# Side-chain requirements of a minibinder for the ATP synthase delta subunit

The surface covered by the binder consisted of β-strands and their adjoining loops on the mitochondrial ATP synthase F(1) complex subunit delta of *Dictyostelium discoideum*. Binding was never measured, and every structure and outcome described here came from a structure prediction model.

Target sequence: SDLLTFSLLSPHQTIYKDKKAQLVTLPGAKGIFGVAKNHVPRIAELKPGVIQINHENGDLEKFFISGGFAFVNPDASCYINTIEAVPIDQLDAEEVKNGLARYTQLYNDAQEENAKAVALIGLETYQQMAFACGVSA

Starting 63-residue minibinder: DEEQYKIAINFLKKLLKVIAAEYGEEEDVEDMSLEELVEKLKEYPLGPLQSKAIDAAVAIANQ

Structure prediction before any mutation:
Amino acid sequence: SDLLTFSLLSPHQTIYKDKKAQLVTLPGAKGIFGVAKNHVPRIAELKPGVIQINHENGDLEKFFISGGFAFVNPDASCYINTIEAVPIDQLDAEEVKNGLARYTQLYNDAQEENAKAVALIGLETYQQMAFACGVSA
Amino acid sequence: DEEQYKIAINFLKKLLKVIAAEYGEEEDVEDMSLEELVEKLKEYPLGPLQSKAIDAAVAIANQ
């Protein structure tokens, strides 16, 4: 096949194994990028954001991830190692809105620089989740 | 490529910390070499896809 073969993994489970896709779009640390069959081999660090899968049949699926790494292999395969991955359609908009509010308050209230940096990571994660829920709706 | 090496090492460090934590262990990974990271990772039970990812990272680091 002329399709990309991809696997979506976490430390505890395999979400997809050797699945065919037309394209996988990833939230790289240096910007959003797409992987297709002919992508050059490399490893990329991923930031919190949305993975978009254009499946073999043309269906579009989205996962929110909290970060990870992508390996683009010479054999037209791609391994995506995530910390967490949640299908976008399973995100609860009310819970996301509440988390966004909580992390905004934690960030604004943090006095110590390390505490502020940790709160910022959570805030950025929830900002991306909220953005994904709004775009998908 | 020096950037690719650093990313591969960072992957191995993060993977080791996560796997070790599953077994109640805390690994101090910051000063570990590529060889030390791989050796420590192999002390844990790994799934076949995790093993392939480790091999890919090692290959990138040795380019």

In each round, a script made substitutions in the current lead, the best binder up to that point, and the variant was compared with that lead.

## 1. p.Gln4Tyr + p.Lys52Glu

This pair was predicted to be highly advantageous and gave the new lead. The starting design could not be placed reliably, whereas the variant set its Tyr4, in helix 1, against target Ile43. An aromatic ring plausibly suited that nonpolar side chain. Binder Glu52, in helix 3, made no persistent contact, but the two contributions were not separated.

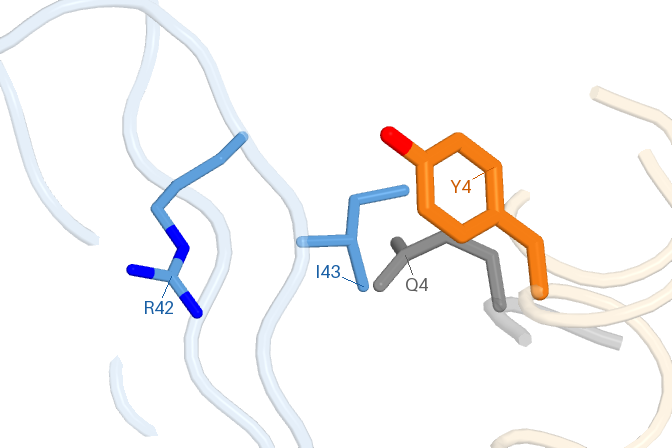
p.Gln4Tyr near target Arg42 and Ile43, with the old binder superposed on the new pose (old side chain gray, new orange, target blue). Here and below, any dashes link polar atoms that lie close in one sampled model; a bond that most other predictions lack is treated as absent in the text.

## 2. p.Val18Leu + p.Ala53Met

The variant was predicted to bind better and was carried forward. Both original residues had only grazed the target. Binder Leu18, in helix 1, now reached target Pro11, while Met53, in helix 3, lay against target Leu9, Ser10, Pro11 and Asn81. The longer side chains probably filled vacant space.

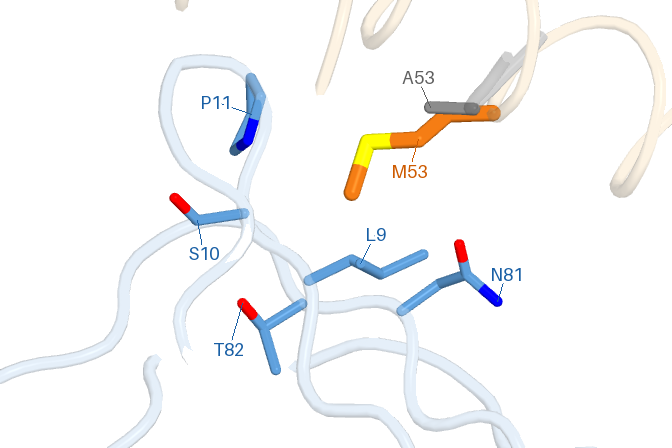
p.Ala53Met with target Leu9, Ser10, Pro11 and Asn81.

## 3. p.Glu22Asp + p.Leu49Ser

These substitutions were predicted to be helpful, and both were kept. Shortening binder residue 22 removed its hydrogen bond to target His12. In helix 3, Ser49 gave up leucine's packing against target Leu9, Pro11 and His12 but hydrogen-bonded to the backbone of target Ser10 and Pro11. A small hydroxyl group may have suited this exposed backbone better.

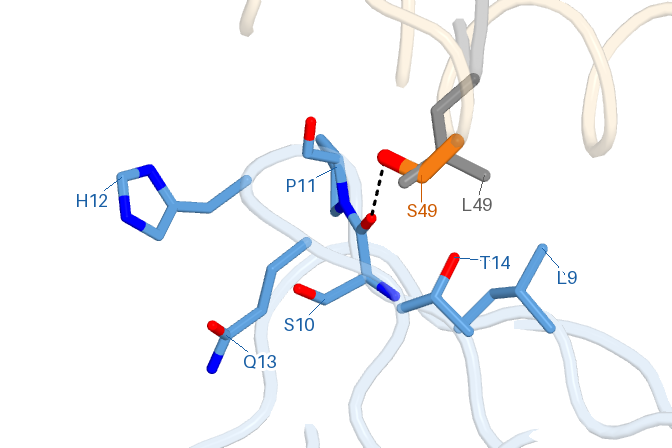
p.Leu49Ser beside target residues Leu9 to Thr14.

## 4. p.Tyr4Ala + p.Glu52Asp

By the model, this variant was far less likely to bind, and it was discarded. Binder Ala4 scarcely reached target Ile43. Binder Asp52 kept the salt bridge that glutamate had by now formed with target Lys17 but lost contact with target Leu9. Either loss of packing could have contributed.

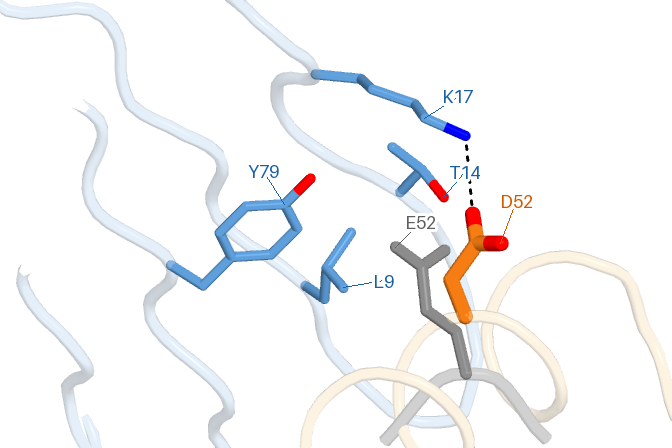
p.Glu52Asp with target Leu9 and Lys17.

## 5. p.Glu3Tyr + p.Ala57Leu + p.Ile60Trp

The combination was predicted to be severely damaging, and the current lead stood. No reliable complex emerged. In the lead, binder Glu3 had paired with target Lys30, while binder Ala57 and Ile60 had met target Phe69, the isoleucine also touching target Ile43 and Phe71. Crowding of this patch and loss of the charge pair were both possible causes.

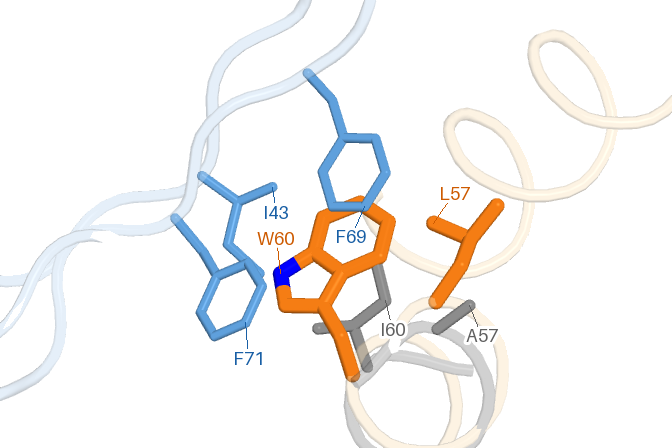
p.Ile60Trp + p.Ala57Leu with target Ile43, Phe69 and Phe71.

## 6. p.Leu18Glu + p.Met53Lys + p.Ala57Lys

Much worse binding was predicted, and the variant, which could not be positioned with confidence, was dropped. Charges had replaced nonpolar side chains that rested on target Leu9, Pro11 and Phe69. Burying them there would probably have cost hydration without supplying a countercharge.

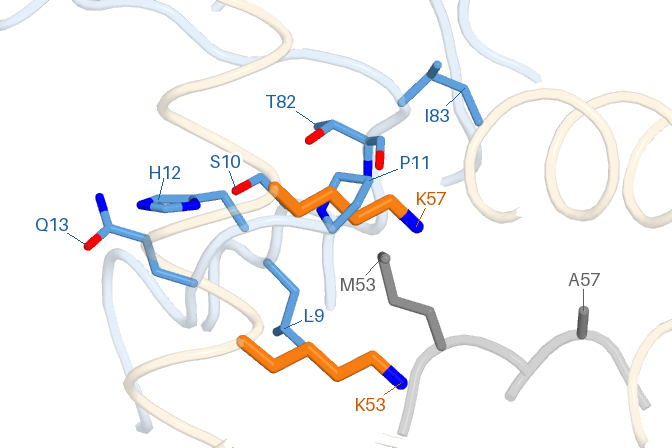
p.Met53Lys + p.Ala57Lys, superposed on the earlier design's pose, near target Leu9 to Gln13, Thr82 and Ile83.

## 7. p.Ala56Asn

This substitution was predicted to be advantageous and entered the lead. Asn56, in helix 3, preserved alanine's contact with target Phe69 and added a hydrogen bond to target Asn81, which also bonded to the backbone of binder Met53. The gain probably came from satisfying a polar group amid nonpolar packing.

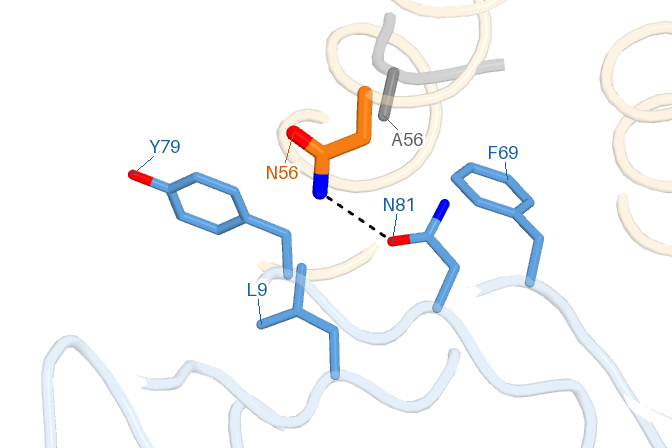
p.Ala56Asn with target Phe69 and Asn81.

## 8. p.Phe11Ala + p.Glu52Asp

The pair was predicted to be very harmful and was rejected. No dependable binding mode remained. Phe11, in helix 1, had spanned target Gly68, Phe69, Asn81, Thr82 and Ile83, so alanine probably left a central cavity, although the shorter acid at binder position 52 may have shared the blame.

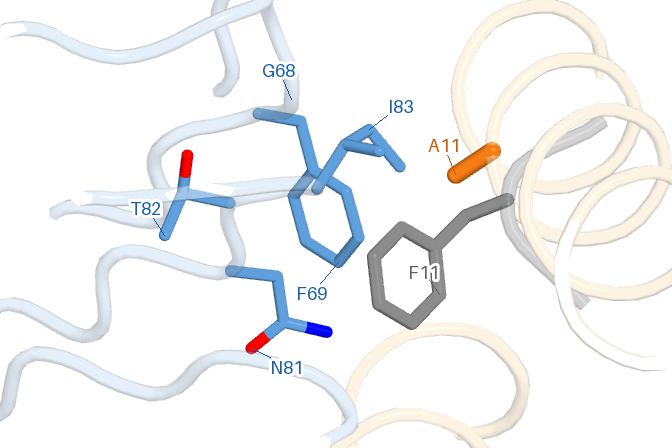
p.Phe11Ala with target Gly68, Phe69 and Asn81 to Ile83.

## 9. p.Glu3Trp + p.Leu15Ile + p.Asn56Ala

This variant was predicted to bind far worse and was set aside without a credible placement. The replaced residues had supplied, respectively, a salt bridge to target Lys30, packing against target Pro11 and a hydrogen bond to target Asn81. Earlier leads had docked with Ala56, so that reversion alone seemed an insufficient explanation.

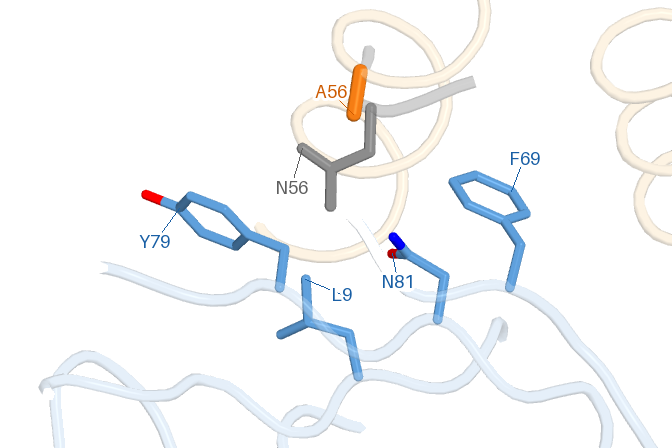
p.Asn56Ala with target Phe69, Tyr79 and Asn81.

## 10. p.Glu52Asp + p.Ile60Asn

The model rated these substitutions strongly damaging, and neither was retained. Binder Asp52 again kept its salt bridge while losing target Leu9. Binder Asn60 still touched target Ile43 and Phe71 but no longer Phe69. An amide was probably a poor match for that hydrophobic patch, though its effect was not isolated.

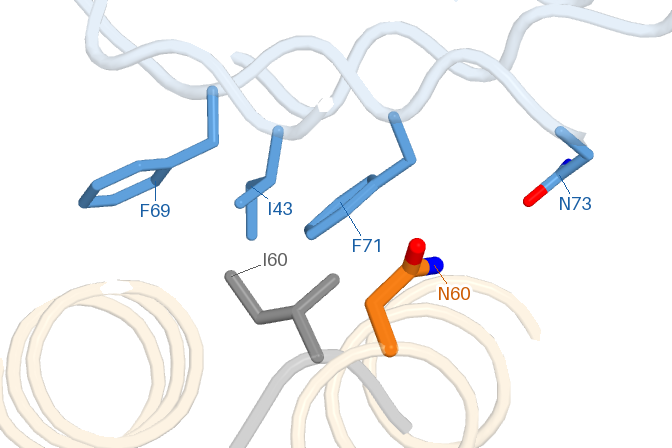
p.Ile60Asn with target Ile43, Phe69 and Phe71.

## 11. p.Glu3Gln + p.Glu52Arg

Binding became far less likely, by the model, so the current lead remained. The variant had no trustworthy pose. The binder's two glutamates had paired with target Lys30 and Lys17; neutralizing the first and reversing the second presumably removed attraction and may have introduced repulsion.

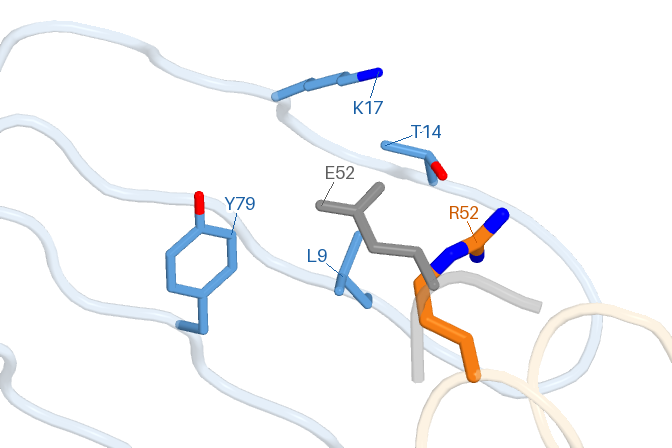
p.Glu52Arg with target Leu9, Lys17 and Tyr79.

## 12. p.Glu52Gln + p.Ala59Ser

This pair was predicted to be tolerated, with no clear gain, and was not adopted. Binder Gln52 lost the salt bridge but lay against target Leu9 and Tyr79, while Ser59, in helix 3, made closer contact with target Phe71. Reach may thus have mattered more than negative charge at position 52, unless the serine compensated.

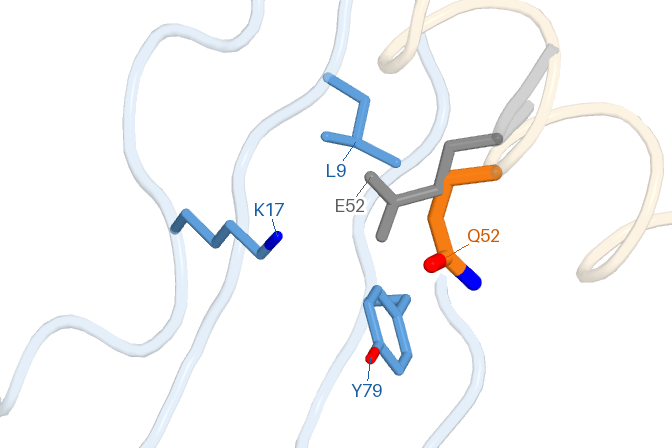
p.Glu52Gln with target Leu9, Lys17 and Tyr79.

## 13. p.Gln50Ala + p.Met53Gln

Predicted binding was essentially unchanged, and the lead was not replaced. Binder Ala50 still packed against target Pro11 and bonded to it backbone to backbone, which required no side-chain amide. Binder Gln53 preserved methionine's packing and hydrogen-bonded to the backbone of target Leu9 and Thr82, perhaps offsetting the cost of burial.

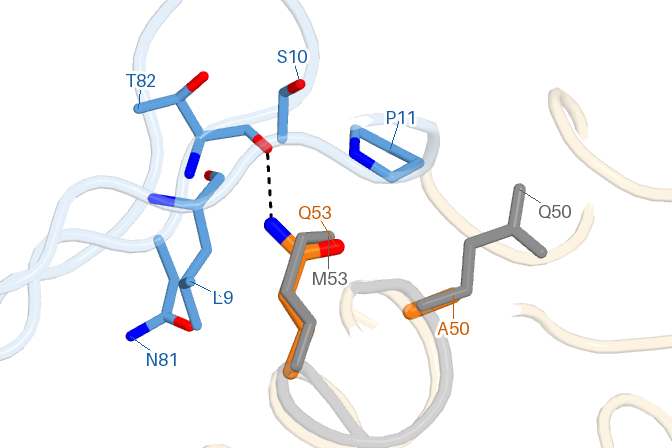
p.Met53Gln + p.Gln50Ala with target Leu9, Pro11 and Thr82.

## 14. p.Asn10Arg + p.Lys14Arg + p.Gly47Arg

Together these were predicted to be helpful, and the variant became the lead. Binder positions 10 and 47 had lacked stable contacts. Now Arg10, in helix 1, formed a salt bridge with target Glu45, and Arg47, in a binder loop, rested on target His12. Binder Arg14 kept lysine's contact with target Ile83 and added a hydrogen bond to the backbone of target Ser66. Arginine's reach plausibly extended the interface, but no single substitution could be credited.

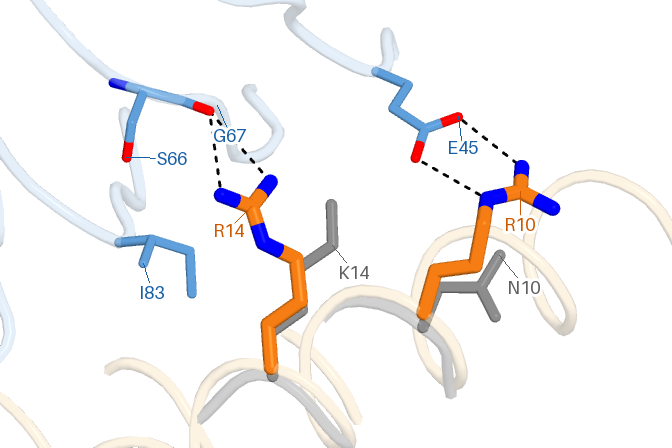
p.Lys14Arg + p.Asn10Arg with target Glu45, Ser66 and Ile83.

## 15. p.Phe11Thr

On its own, this substitution was predicted to be highly damaging, and it was rejected. Of the ring's former partners, binder Thr11 retained only target Phe69. This round isolated the importance of Phe11, whose broad surface a small polar residue apparently could not replace.

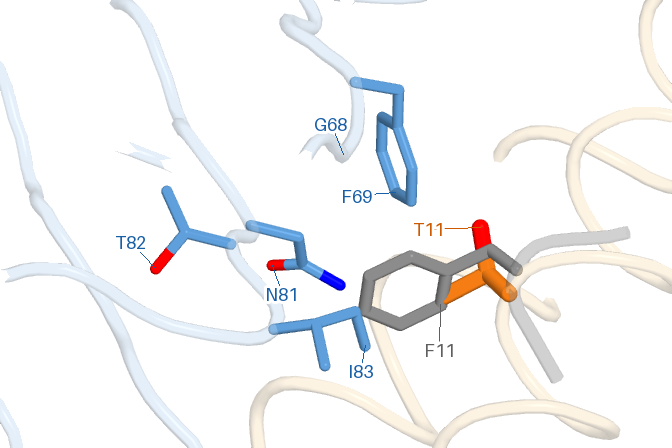
p.Phe11Thr with target Gly68, Phe69 and Asn81 to Ile83.

## 16. p.Tyr4Glu + p.Phe11Ile

The variant was predicted to bind much worse and was abandoned. The model found no convincing arrangement. Isoleucine, although hydrophobic, may not have reproduced the ring's fit over target Gly68, while glutamate put a charge where tyrosine had covered target Ile43.

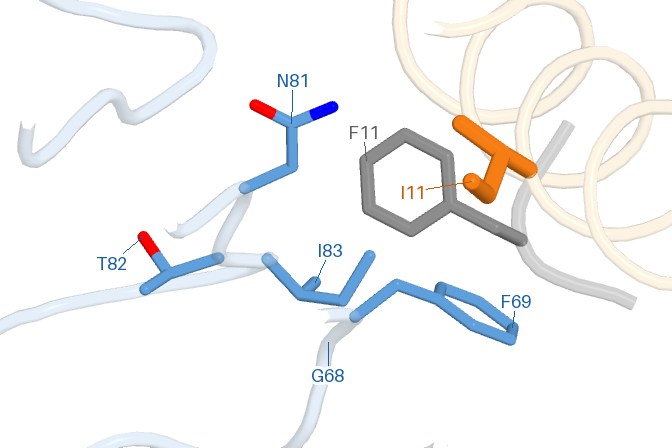
p.Phe11Ile with target Gly68, Phe69 and Asn81 to Ile83.

## 17. p.Met53Leu + p.Ile60Val

These substitutions were predicted to be harmless but offered no advantage, leaving the lead in place. Both residues kept their predecessors' target partners, suggesting that these helix 3 sites accepted modest changes in nonpolar shape.

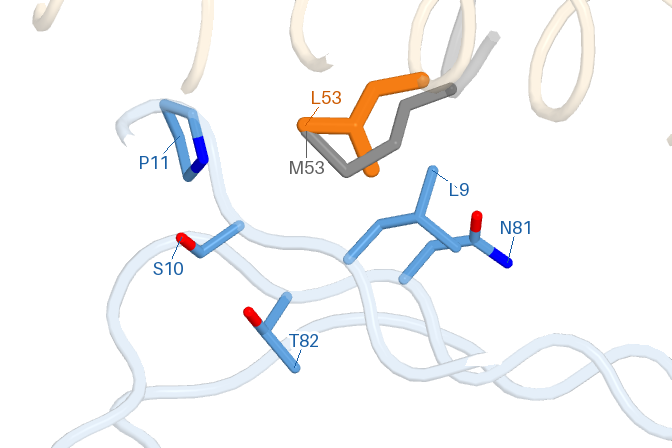
p.Met53Leu with target Leu9, Ser10, Pro11 and Asn81.

## The resulting design and the target's preferences

The best design arose in round 14 and also carried the substitutions of rounds 1, 2, 3 and 7. Its interface was confidently modelled, and it was predicted to bind far better than the starting design.

Final sequence: DEEYYKIAIRFLKRLLKLIAADYGEEEDVEDMSLEELVEKLKEYPLRPSQSEMIDNAVAIANQ

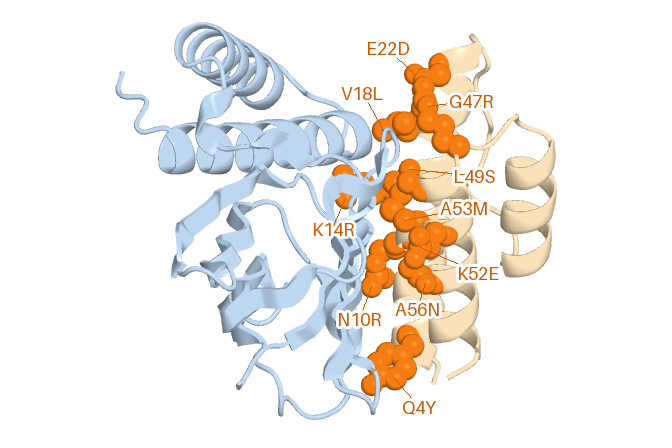
The final complex, with the target pale blue, the binder pale orange and side chains that differ from the start as orange spheres.

The predictions favored a nonpolar core, with binder Phe11 over target Gly68, Phe69 and Asn81 to Ile83, and isoleucine or valine at binder position 60 against target Ile43, Phe69 and Phe71. Binder position 53 suited methionine, leucine or glutamine beside target Leu9 to Pro11. The binder's Tyr4, Leu15, Leu18 and small Ala57 added packing, although none was tested alone.

Around this core, the model favored binder Asn56 for target Asn81 and, on evidence from combined substitutions, Ser49 for the exposed target backbone and arginines at binder positions 10, 14 and 47. Binder Glu3 complemented target Lys30, and glutamate or glutamine at position 52 reached target Leu9. The clearest change to avoid was loss of the Phe11 ring. The predictions also disfavored combinations that put charges or bulkier residues into the core, made position 60 polar, removed Glu3 or Tyr4, or placed aspartate or arginine at position 52.